Mutational analysis of a minibinder against Thf1

A glycine in a long helix of the Synechococcales protein Thf1 leaves a shallow opening among nonpolar side chains. The starting design, a 93-residue minibinder, lays its first and fourth helices across this surface. Its structures and the outcomes below are computed views of the interface, and none comes from a laboratory measurement.

Target sequence: MSERPTISDTKRSFHACCDRVIAPAYRQVVDELLVELNLLLFQKRFHRDAVFATGLCQTFDSFMQGYRPDAQKEEIFQAICSAVELDAAAVRAEVVQARSSVAGQLREGVRQWSSSNSRTPAVVRQFLERVQQPGFHYNRLQAVGLMTLVEVAVGIDPADATAAAKAAKQLAADVGLAQERFGKDVDLYRANLEKMAQGLEVMEEAVAAEQRRRQRQREEKAASAAGTASPGQSSPDPSSDDADNGPLEATPSGSSS

Starting design: GDEELEDLARRLAEIFVDDSIEDEEDRREQLRQFLELVLEFFAQIREKNGLGFTPEDLDRLIAKRPGISFMQKLFARMLYNRFREFYAEDARQ

A model of the two together, with the target as the first chain:
């Protein structure tokens, strides 16, 4: 009887590959992926394929898109993969090949995809065949992966993205791929991406607002320092001939804006 | 100024409403908790002059609100990461 790695074992393996302190912003993404991958990949009947690989890469890249510096993202991805005995470079290459193999399909062509249609791209056809095998284990990364490949096949235009999600749901329904869960997982993933995109726009507005506030503070400080440095303001000047309404003349109080 | 960040905080809270919560009162409570988190974050990071606000400060704000969603927690952490980057750049001027 082989010992299956525990979630604690997987987290320990991740940290052995990645010494860096992960920015607190992204610790939850990493932890959630490590748990998910442990529960999935160490099962006897799970078959890792290009649909899964696409889902993993798409999920990681989408939820880590705000992480900086960019170079650390791939280090983190490599450590996640290593923790579950995947080769990150091989996974990335597999996804590039899968996306290339489905690119340029017409929307009608995607509707013809099936396990029995030889014109179905091999990566998709093989996945659909496995769905129909006894003991197939559905995971939400497969939903993201299949939906992503359908998107690549039909195009990236927002209208096409909606159609792609619909086509992916129909394909899942045709082969009995956990249809209710698949639909929910696709809808949740898309909704979260949309919320993230909108949130990032508002975040940049907030930074811009803070930038304007900080600039005003610097200007006010500079104006105050210039006024304090004026010789005419610092002394009661019973006989000074310095034309010292000059603080008023040199820097009108209304000149900042 | 302050009013602008308050409006942006309200917009963020509306964006990240957890639509999977079916009970309207629970959904509104979660929205309120996230709005409070963002407002307190803006207030405290300004009060602590930017880089004086630490990751542990954010952890405390999040821990006060255990009912907020994974996406809300993730975005709060992204927001902090972005503001920290801004304040680091601002300090060099």
């Amino acid at each position: 009887m082989s010992e299956r790695p525990t979630i604690s074992d997987t987290k320990r393996s991740f940290h052995a590959c990645c010494d860096r302190v992960i920015a607190p912003a992204y610790r939850q993404v990493v932890d959630e992926l490590l748990v998910e991958l442990n529960l999935l990949l160490f099962q006897k009947r799970f078959h890792r394929d290009a649909v899964f690989a696409t889902g993993l890469c798409q999920t990681f890249d989408s939820f880590m898109q705000g992480y900086r510096p960019d170079a650390q993202k791939e280090e983190i991805f490599q450590a996640i993969c290593s923790a579950v005995e995947l080769d990150a470079a091989a996974v990335r290459a597999e996804v590039v090949q899968a996306r290339s193999s489905v690119a340029g399909q017409l929307r009608e062509g995607v509707r013809q995809w099936s396990s029995s249609n030889s014109r179905t791209p091999a990566v998709v056809r093989q996945f659909l065949e496995r769905v129909q095998q006894p003991g197939f284990h559905y995971n939400r990364l497969q939903a993201v992966g299949l939906m992503t490949l359908v998107e690549v096949a039909v195009g990236i235009d927002p209208a096409d993205a909606t159609a792609a999600a619909k086509a992916a749901k129909q394909l899942a329904a045709d082969v009995g791929l956990a249809q209710e869960r698949f639909g929910k997982d696709v809808d949740l993933y898309r909704a979260n991406l949309e919320k993230m995109a909108q949130g990032l726009e508002v975040m940049e507005e907030a930074v811009a607002a803070e930038q304007r506030r900080r600039q005003r503070q610097r200007e006010e400080k500079a104006a105050s320092a210039a006024g304090t440095a004026s010789p005419g303001q610092s002394s009661p000047d019973p006989s000074s001939d310095d034309a010292d309404n000059g603080p008023l003349e040199a820097t009108p109080s209304g000149s900042s804006s | 100024g302050d009013e602008e960040l308050e409006d942006l905080a309200r917009r963020l809270a509306e964006i990240f409403v957890d639509d999977s919560i079916e009970d309207e009162e629970d959904r509104r409570e979660q929205l309120r908790q996230f709005l409070e988190l963002v407002l307190e974050f803006f207030a405290q990071i300004r009060e602590k002059n930017g880089l004086g606000f630490t990751p542990e400060d954010l952890d405390r704000l999040i821990a006060k609100r255990p009912g907020i969603s994974f996406m809300q927690k993730l975005f709060a952490r992204m927001l902090y990461n972005r503001f920290r980057e801004f304040y680091a750049e601002d300090a060099r001027q």

Each mutant is made from the best design so far and compared with it, and its mutations are dropped unless stated otherwise. All mutations are in the binder. Residues with three-letter names, such as that glycine, Gly199, are the target's unless assigned to the binder.

(1) The L8V, L12H, N49I mutant is predicted to bind more weakly than the starting design. In helix 1, the shorter valine no longer reaches Val202, while histidine gives up Gly199 and hydrogen-bonds to Glu205. Loop position 49 stays peripheral. Binder Phe75 also loses Leu200 and Met203, so thinner nonpolar packing may be responsible.

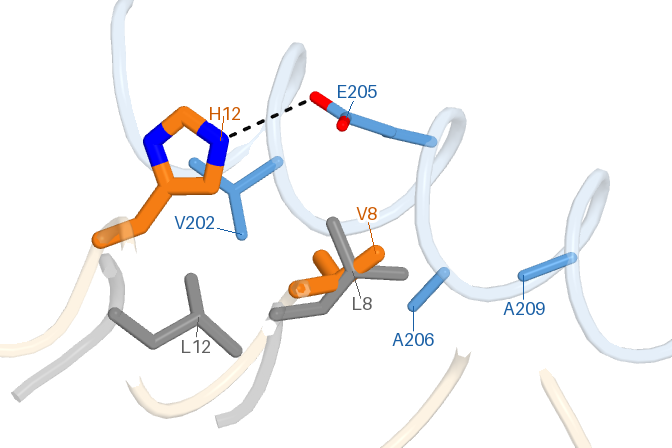
L8V and L12H near Val202, Glu205 and Ala206, with the old binder laid onto the new pose, old side chains gray, new ones orange and target residues blue. Each close-up shows one of several predicted models, with close polar atoms joined by dashes; the text follows the consensus of the predictions, so the two can differ.

(2) L79F with R82M is predicted to weaken binding. Both mutations are in helix 4, where phenylalanine meets Met203 as leucine did. Methionine also keeps Met203, but loses Val207 and the arginine's salt bridge to Glu204, a plausible source of the decline.

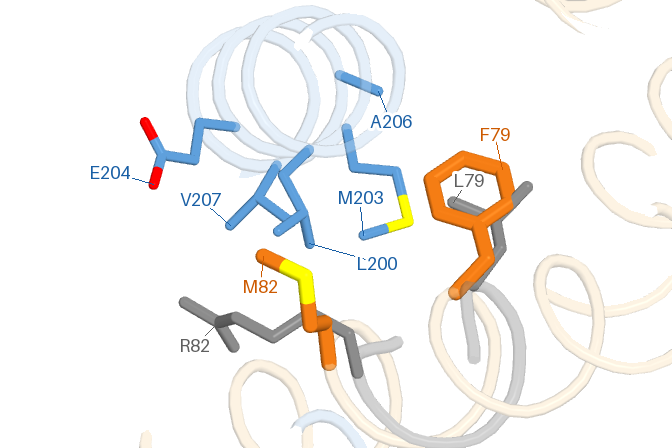
L79F and R82M beside Met203, Glu204 and Val207.

(3) Once L74Y and M78F are in the sequence, affinity is expected to be about the same. Tyrosine keeps Val29 and Phe63, hydrogen-bonds to the Phe63 backbone and trades Tyr26 for Ala25 and Met196. Phenylalanine exchanges Met196 for Met203. This nonpolar patch seems to accept larger rings without rewarding them.

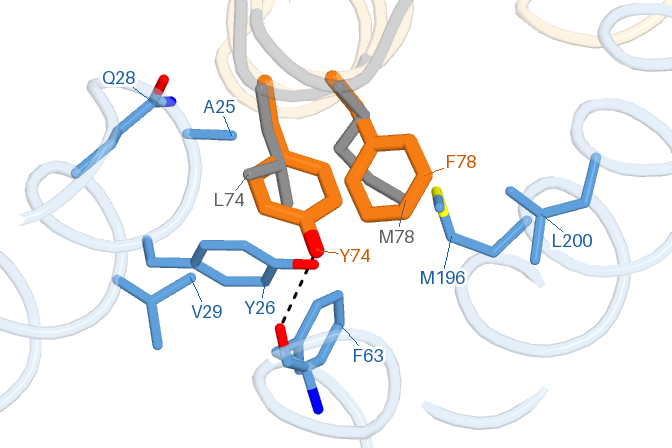
L74Y and M78F among Tyr26, Val29, Phe63, Met196 and Leu200.

(4) The F16W, K73R, F75A mutant seems, in the prediction, to bind about as strongly as the best design so far. Tryptophan shifts from Gly199 to Met196, and arginine hydrogen-bonds to Gln28. Alanine forfeits the ring's packing against Gly199, Leu200 and Met203. Binder Leu12 now reaches Met203, which may partly compensate.

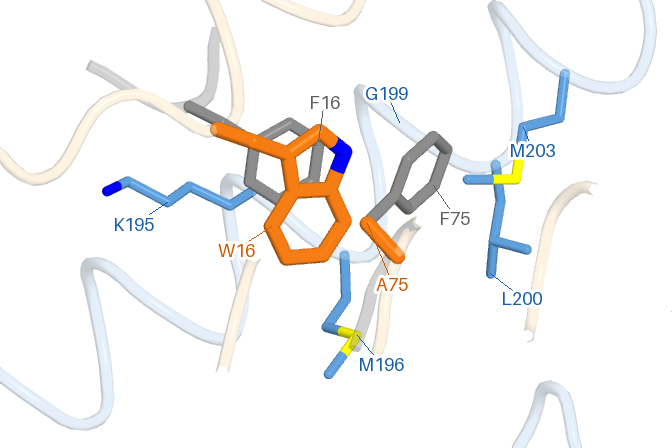
F16W and F75A around Lys195, Met196, Gly199 and Met203.

(5) Modelling suggests that L8M, L12I and F70N leave affinity roughly where it was. Methionine preserves the leucine's contacts with Val202, Glu205 and Ala206, and isoleucine keeps Val202 but not Gly199. At position 70, a backbone hydrogen bond to Gln28 replaces ring packing on Gln28 and Glu32, so that ring appears dispensable.

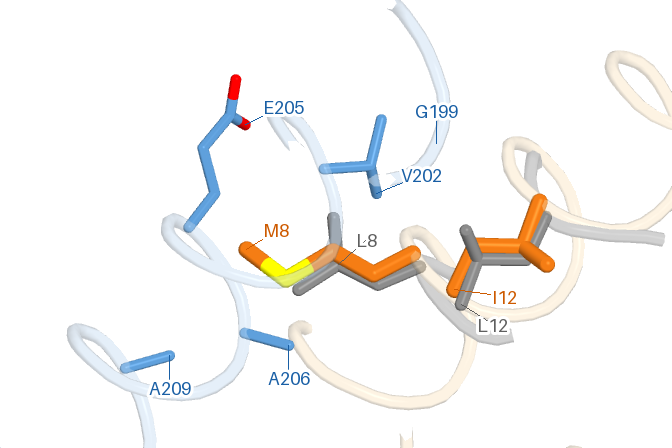
L8M and L12I facing Gly199, Val202, Glu205 and Ala206.

(6) With L8F, R46Y and R82M, predicted binding goes down. Phenylalanine slides from Val202 toward Ala209. Tyrosine, in helix 2, loses the salt bridge to Glu210, and methionine loses the one to Glu204. R82M also features in the predicted decline of mutant 2, which points to the Glu204 pairing without isolating it.

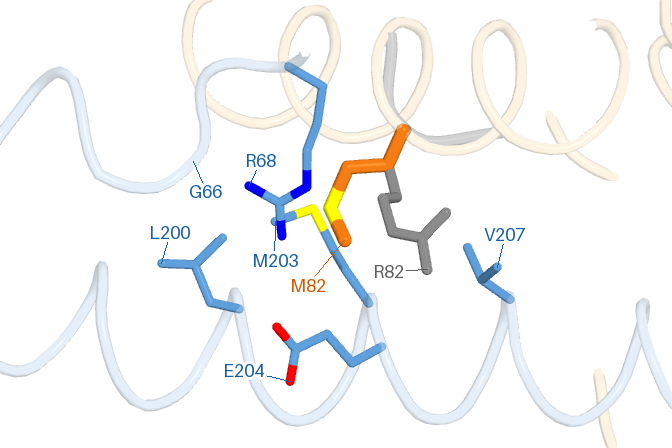
R82M near Met203, Glu204 and Val207, with the old binder laid onto the new pose.

(7) The F16Y, D19Y mutant is expected to show weaker binding than the best design so far. At position 16, tyrosine hydrogen-bonds to the Lys195 backbone but leaves Gly199. The loop tyrosine finds no stable partner, and its introduction removes a negative charge near Lys195. Either could matter, although other mutants lose the Gly199 contact without penalty.

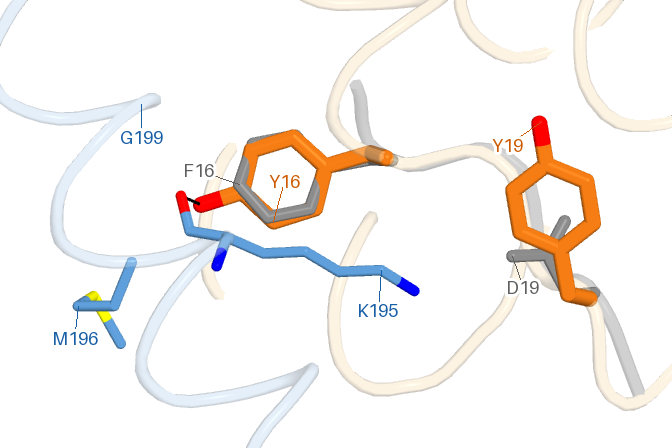
F16Y and D19Y near Lys195, Met196 and Gly199.

(8) L8E, P55F and R77V are predicted to leave binding essentially unchanged. Glutamate still lies against Val202 and Ala206, though its charge sits near that of Glu205. Phenylalanine in helix 3 adds Ala23 to the proline's contact with Pro24, and valine adds Tyr26 to Ala25. Losses elsewhere, including binder Met78 against Tyr26, may offset these additions.

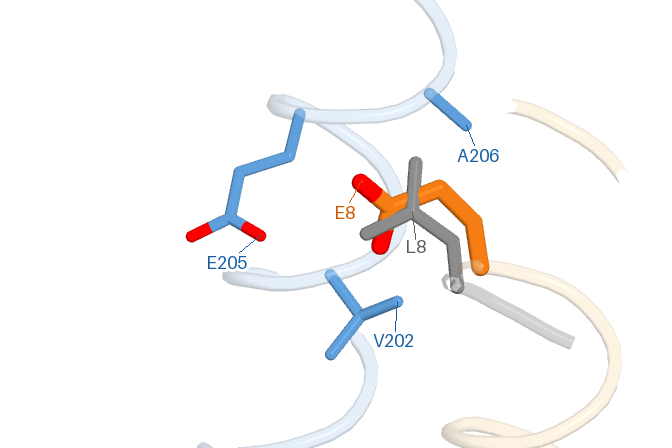
L8E beside Val202, Glu205 and Ala206.

(9) Once L12F and F70H are in place, computed affinity is much as before. Phenylalanine leaves Gly199 and spans Val202, Met203 and Ala206, while histidine hydrogen-bonds to Gln28 and Glu32. Binder Phe42 and Phe75 lose contact with Ala206 and Met203, respectively, so the new ring may merely take over their packing.

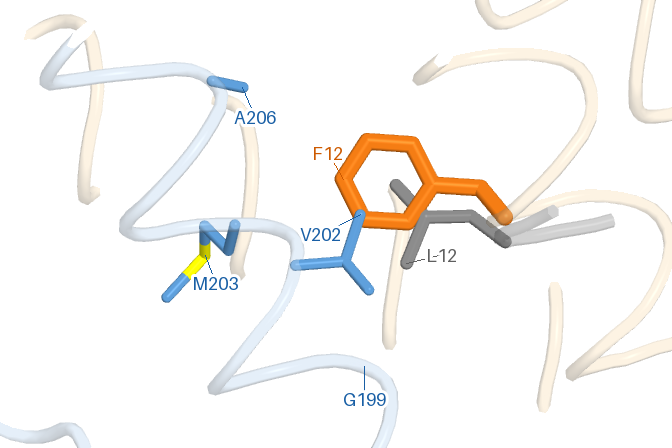
L12F among Gly199, Val202, Met203 and Ala206.

(10) The R77Y, M78R mutant appears in the prediction to bind more strongly than the best design so far. Where arginine touched only Ala25, tyrosine covers Ala23, Ala25 and Tyr26. The new arginine leaves Tyr26 and Met196, keeps Leu200 and reaches the loop residues Gln65 and Gly66. A ring plausibly suits the first patch, and a long chain with a polar tip the second. Their contributions cannot be separated, and both are carried forward.

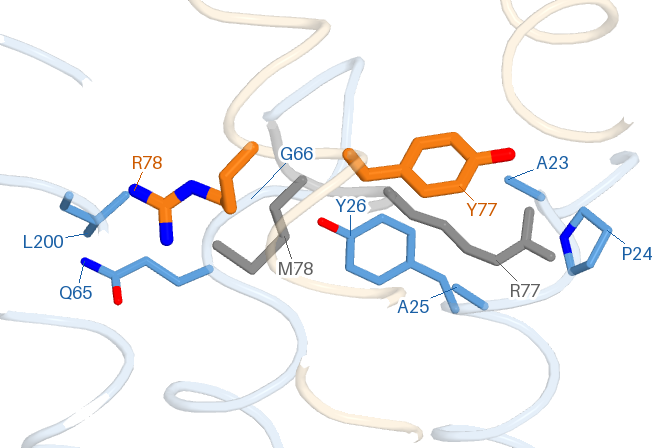
R77Y and M78R with Ala23, Ala25, Tyr26, Gln65, Gly66 and Leu200.

(11) Modelling suggests that D59E and F86L leave affinity about level. Glutamate touches Pro24 just as aspartate did. Leucine loses Arg214 but retains Val207, Glu210 and Gln211, so position 86 apparently does not need a ring.

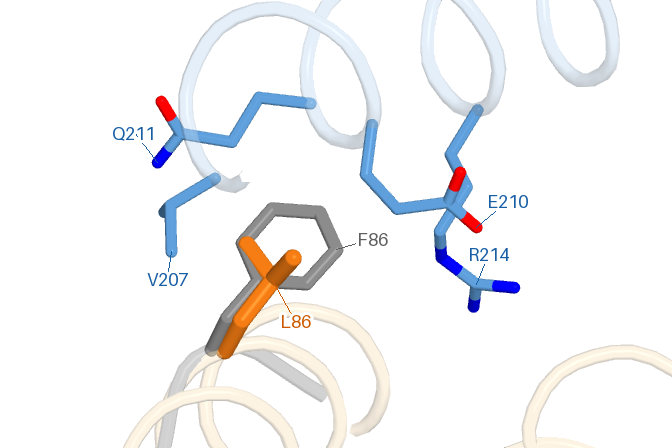
F86L against Val207, Glu210, Gln211 and Arg214.

(12) With Y87Q and D90Q, predicted binding stays put. Near the end of helix 4, position 87 loses its hydrogen bond to Glu210, and position 90 exchanges salt bridges with Arg214 and Arg218 for a hydrogen bond to Arg218. New hydrogen bonds from binder Ile45 and Asn49 may compensate.

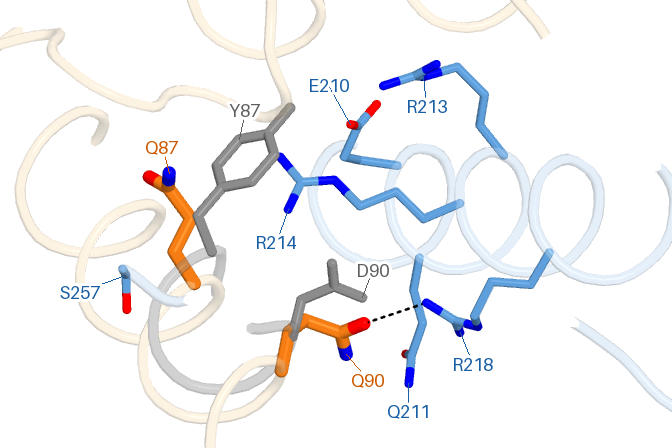
Y87Q and D90Q near Glu210, Arg214 and Arg218.

(13) The D59E, L79M, D90E mutant is expected to bind on par with the best design so far. These conservative mutations keep their partners: Pro24 for position 59, Met203 for position 79, and the salt-bridged Arg214 and Arg218 for position 90.

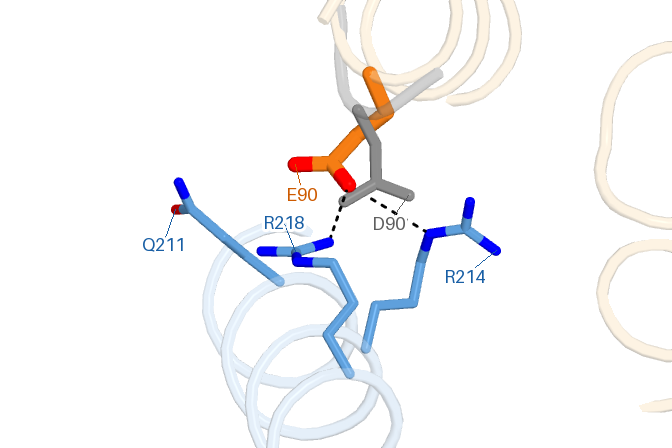
D90E beside Arg214 and Arg218.

(14) R46W with F86N is predicted to make little difference to binding. Tryptophan gives up the Glu210 salt bridge, but removes a like charge beside Arg213 and rests against Arg213, Arg214 and Gln217. Asparagine keeps Val207 and Gln211 and hydrogen-bonds to Arg214. Gains and losses seem to balance on this polar stretch.

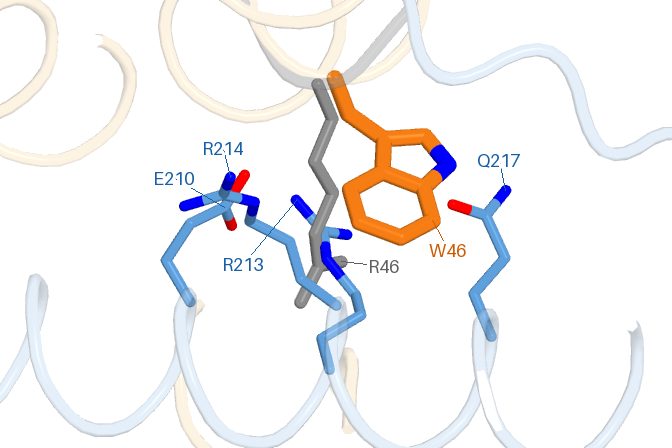
R46W near Glu210, Arg213, Arg214 and Gln217, with the old binder laid onto the new pose.

(15) Once M71R, Y77V and Y87A are introduced, expected affinity is far lower. Arginine hydrogen-bonds to Asn192 but abandons Phe63 and Met196. Valine retains only Tyr26, and alanine loses Glu210. Mutant 12 tolerates losing the tyrosine at 87, so suspicion falls on placing a charge at the nonpolar patch by position 71 and on undoing the coverage at 77.

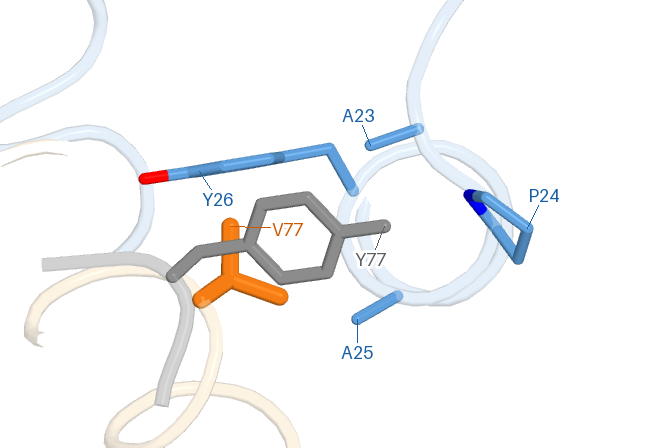
Y77V beside Ala23, Ala25 and Tyr26.

(16) The L8E, F70L, D90E mutant seems, by prediction, to bind more strongly than the best design so far. The glutamates preserve the earlier contacts, at 8 despite the nearby charge of Glu205. Leucine keeps Gln28 and Val29 but releases Phe63, while binder Lys73 gains Ala25 and binder Arg78 hydrogen-bonds to Gln65. L8E and D90E each occur in a neutral mutant, which hints at F70L or the combination, but the contacts give no firm explanation. All three are carried forward.

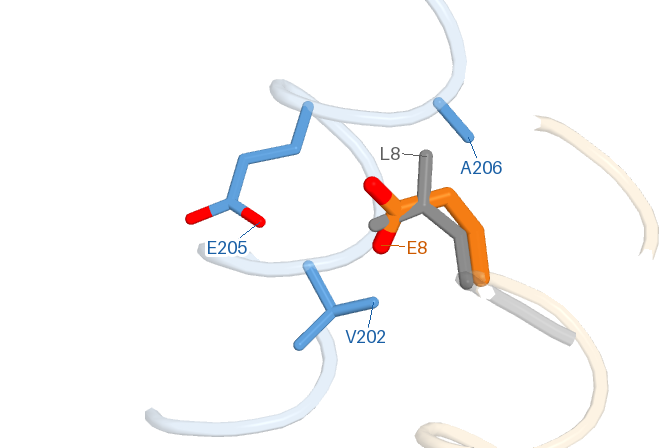
L8E with Val202, Glu205 and Ala206.

(17) Modelling suggests that R11Y and F16L leave affinity close to where it was. Tyrosine keeps Val202 without the salt bridge to Glu205, and leucine keeps Lys195 without Met196 or Gly199. A new backbone hydrogen bond from binder Ile15 to Lys195 may make up some of the loss.

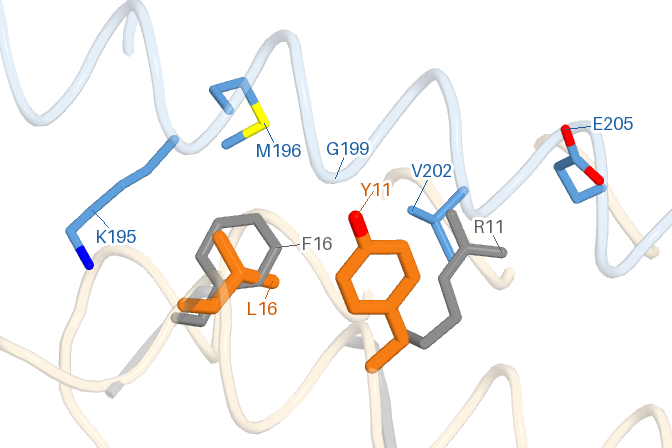
R11Y and F16L near Lys195, Gly199, Val202 and Glu205.

The best design overall is mutant 16, which carries L8E, F70L, R77Y, M78R and D90E. Its interface is modelled with confidence, and its predicted binding is far better than that of the starting design.

Final design: GDEELEDEARRLAEIFVDDSIEDEEDRREQLRQFLELVLEFFAQIREKNGLGFTPEDLDRLIAKRPGISLMQKLFAYRLYNRFREFYAEEARQ

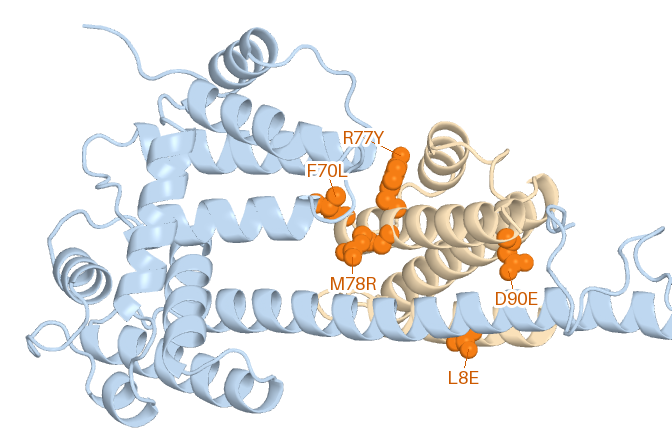
The final complex, with the target pale blue, the binder pale orange and side chains that differ from the start as orange spheres.

The predictions favor a binder whose fourth helix carries most of the interface, although no mutation is tested alone. They favor nonpolar side chains at 70, 71 and 74, facing the region of Tyr26, Val29 and Phe63, and a tyrosine at 77 over Ala23, Ala25 and Tyr26. Arginine suits position 78, between Leu200 and Gln65, and position 82, opposite Glu204. Nonpolar residues at 12, 16, 75, 79 and 83 cover the helix from Gly199 to Val207, with some latitude in size.

Position 8 accepts leucine, methionine or glutamate, all of which reach Val202. Positions 86, 87 and 90 tolerate neutral polar residues, though the best design keeps an acid at 90 for Arg214 and Arg218. The changes to avoid, all drawn from combined mutations with weaker predicted binding, are chiefly a charge at 71, a smaller replacement for the tyrosine at 77 and loss of the arginine at 82. Valine or phenylalanine at 8, histidine at 12 and paired tyrosines at 16 and 19 also warrant caution.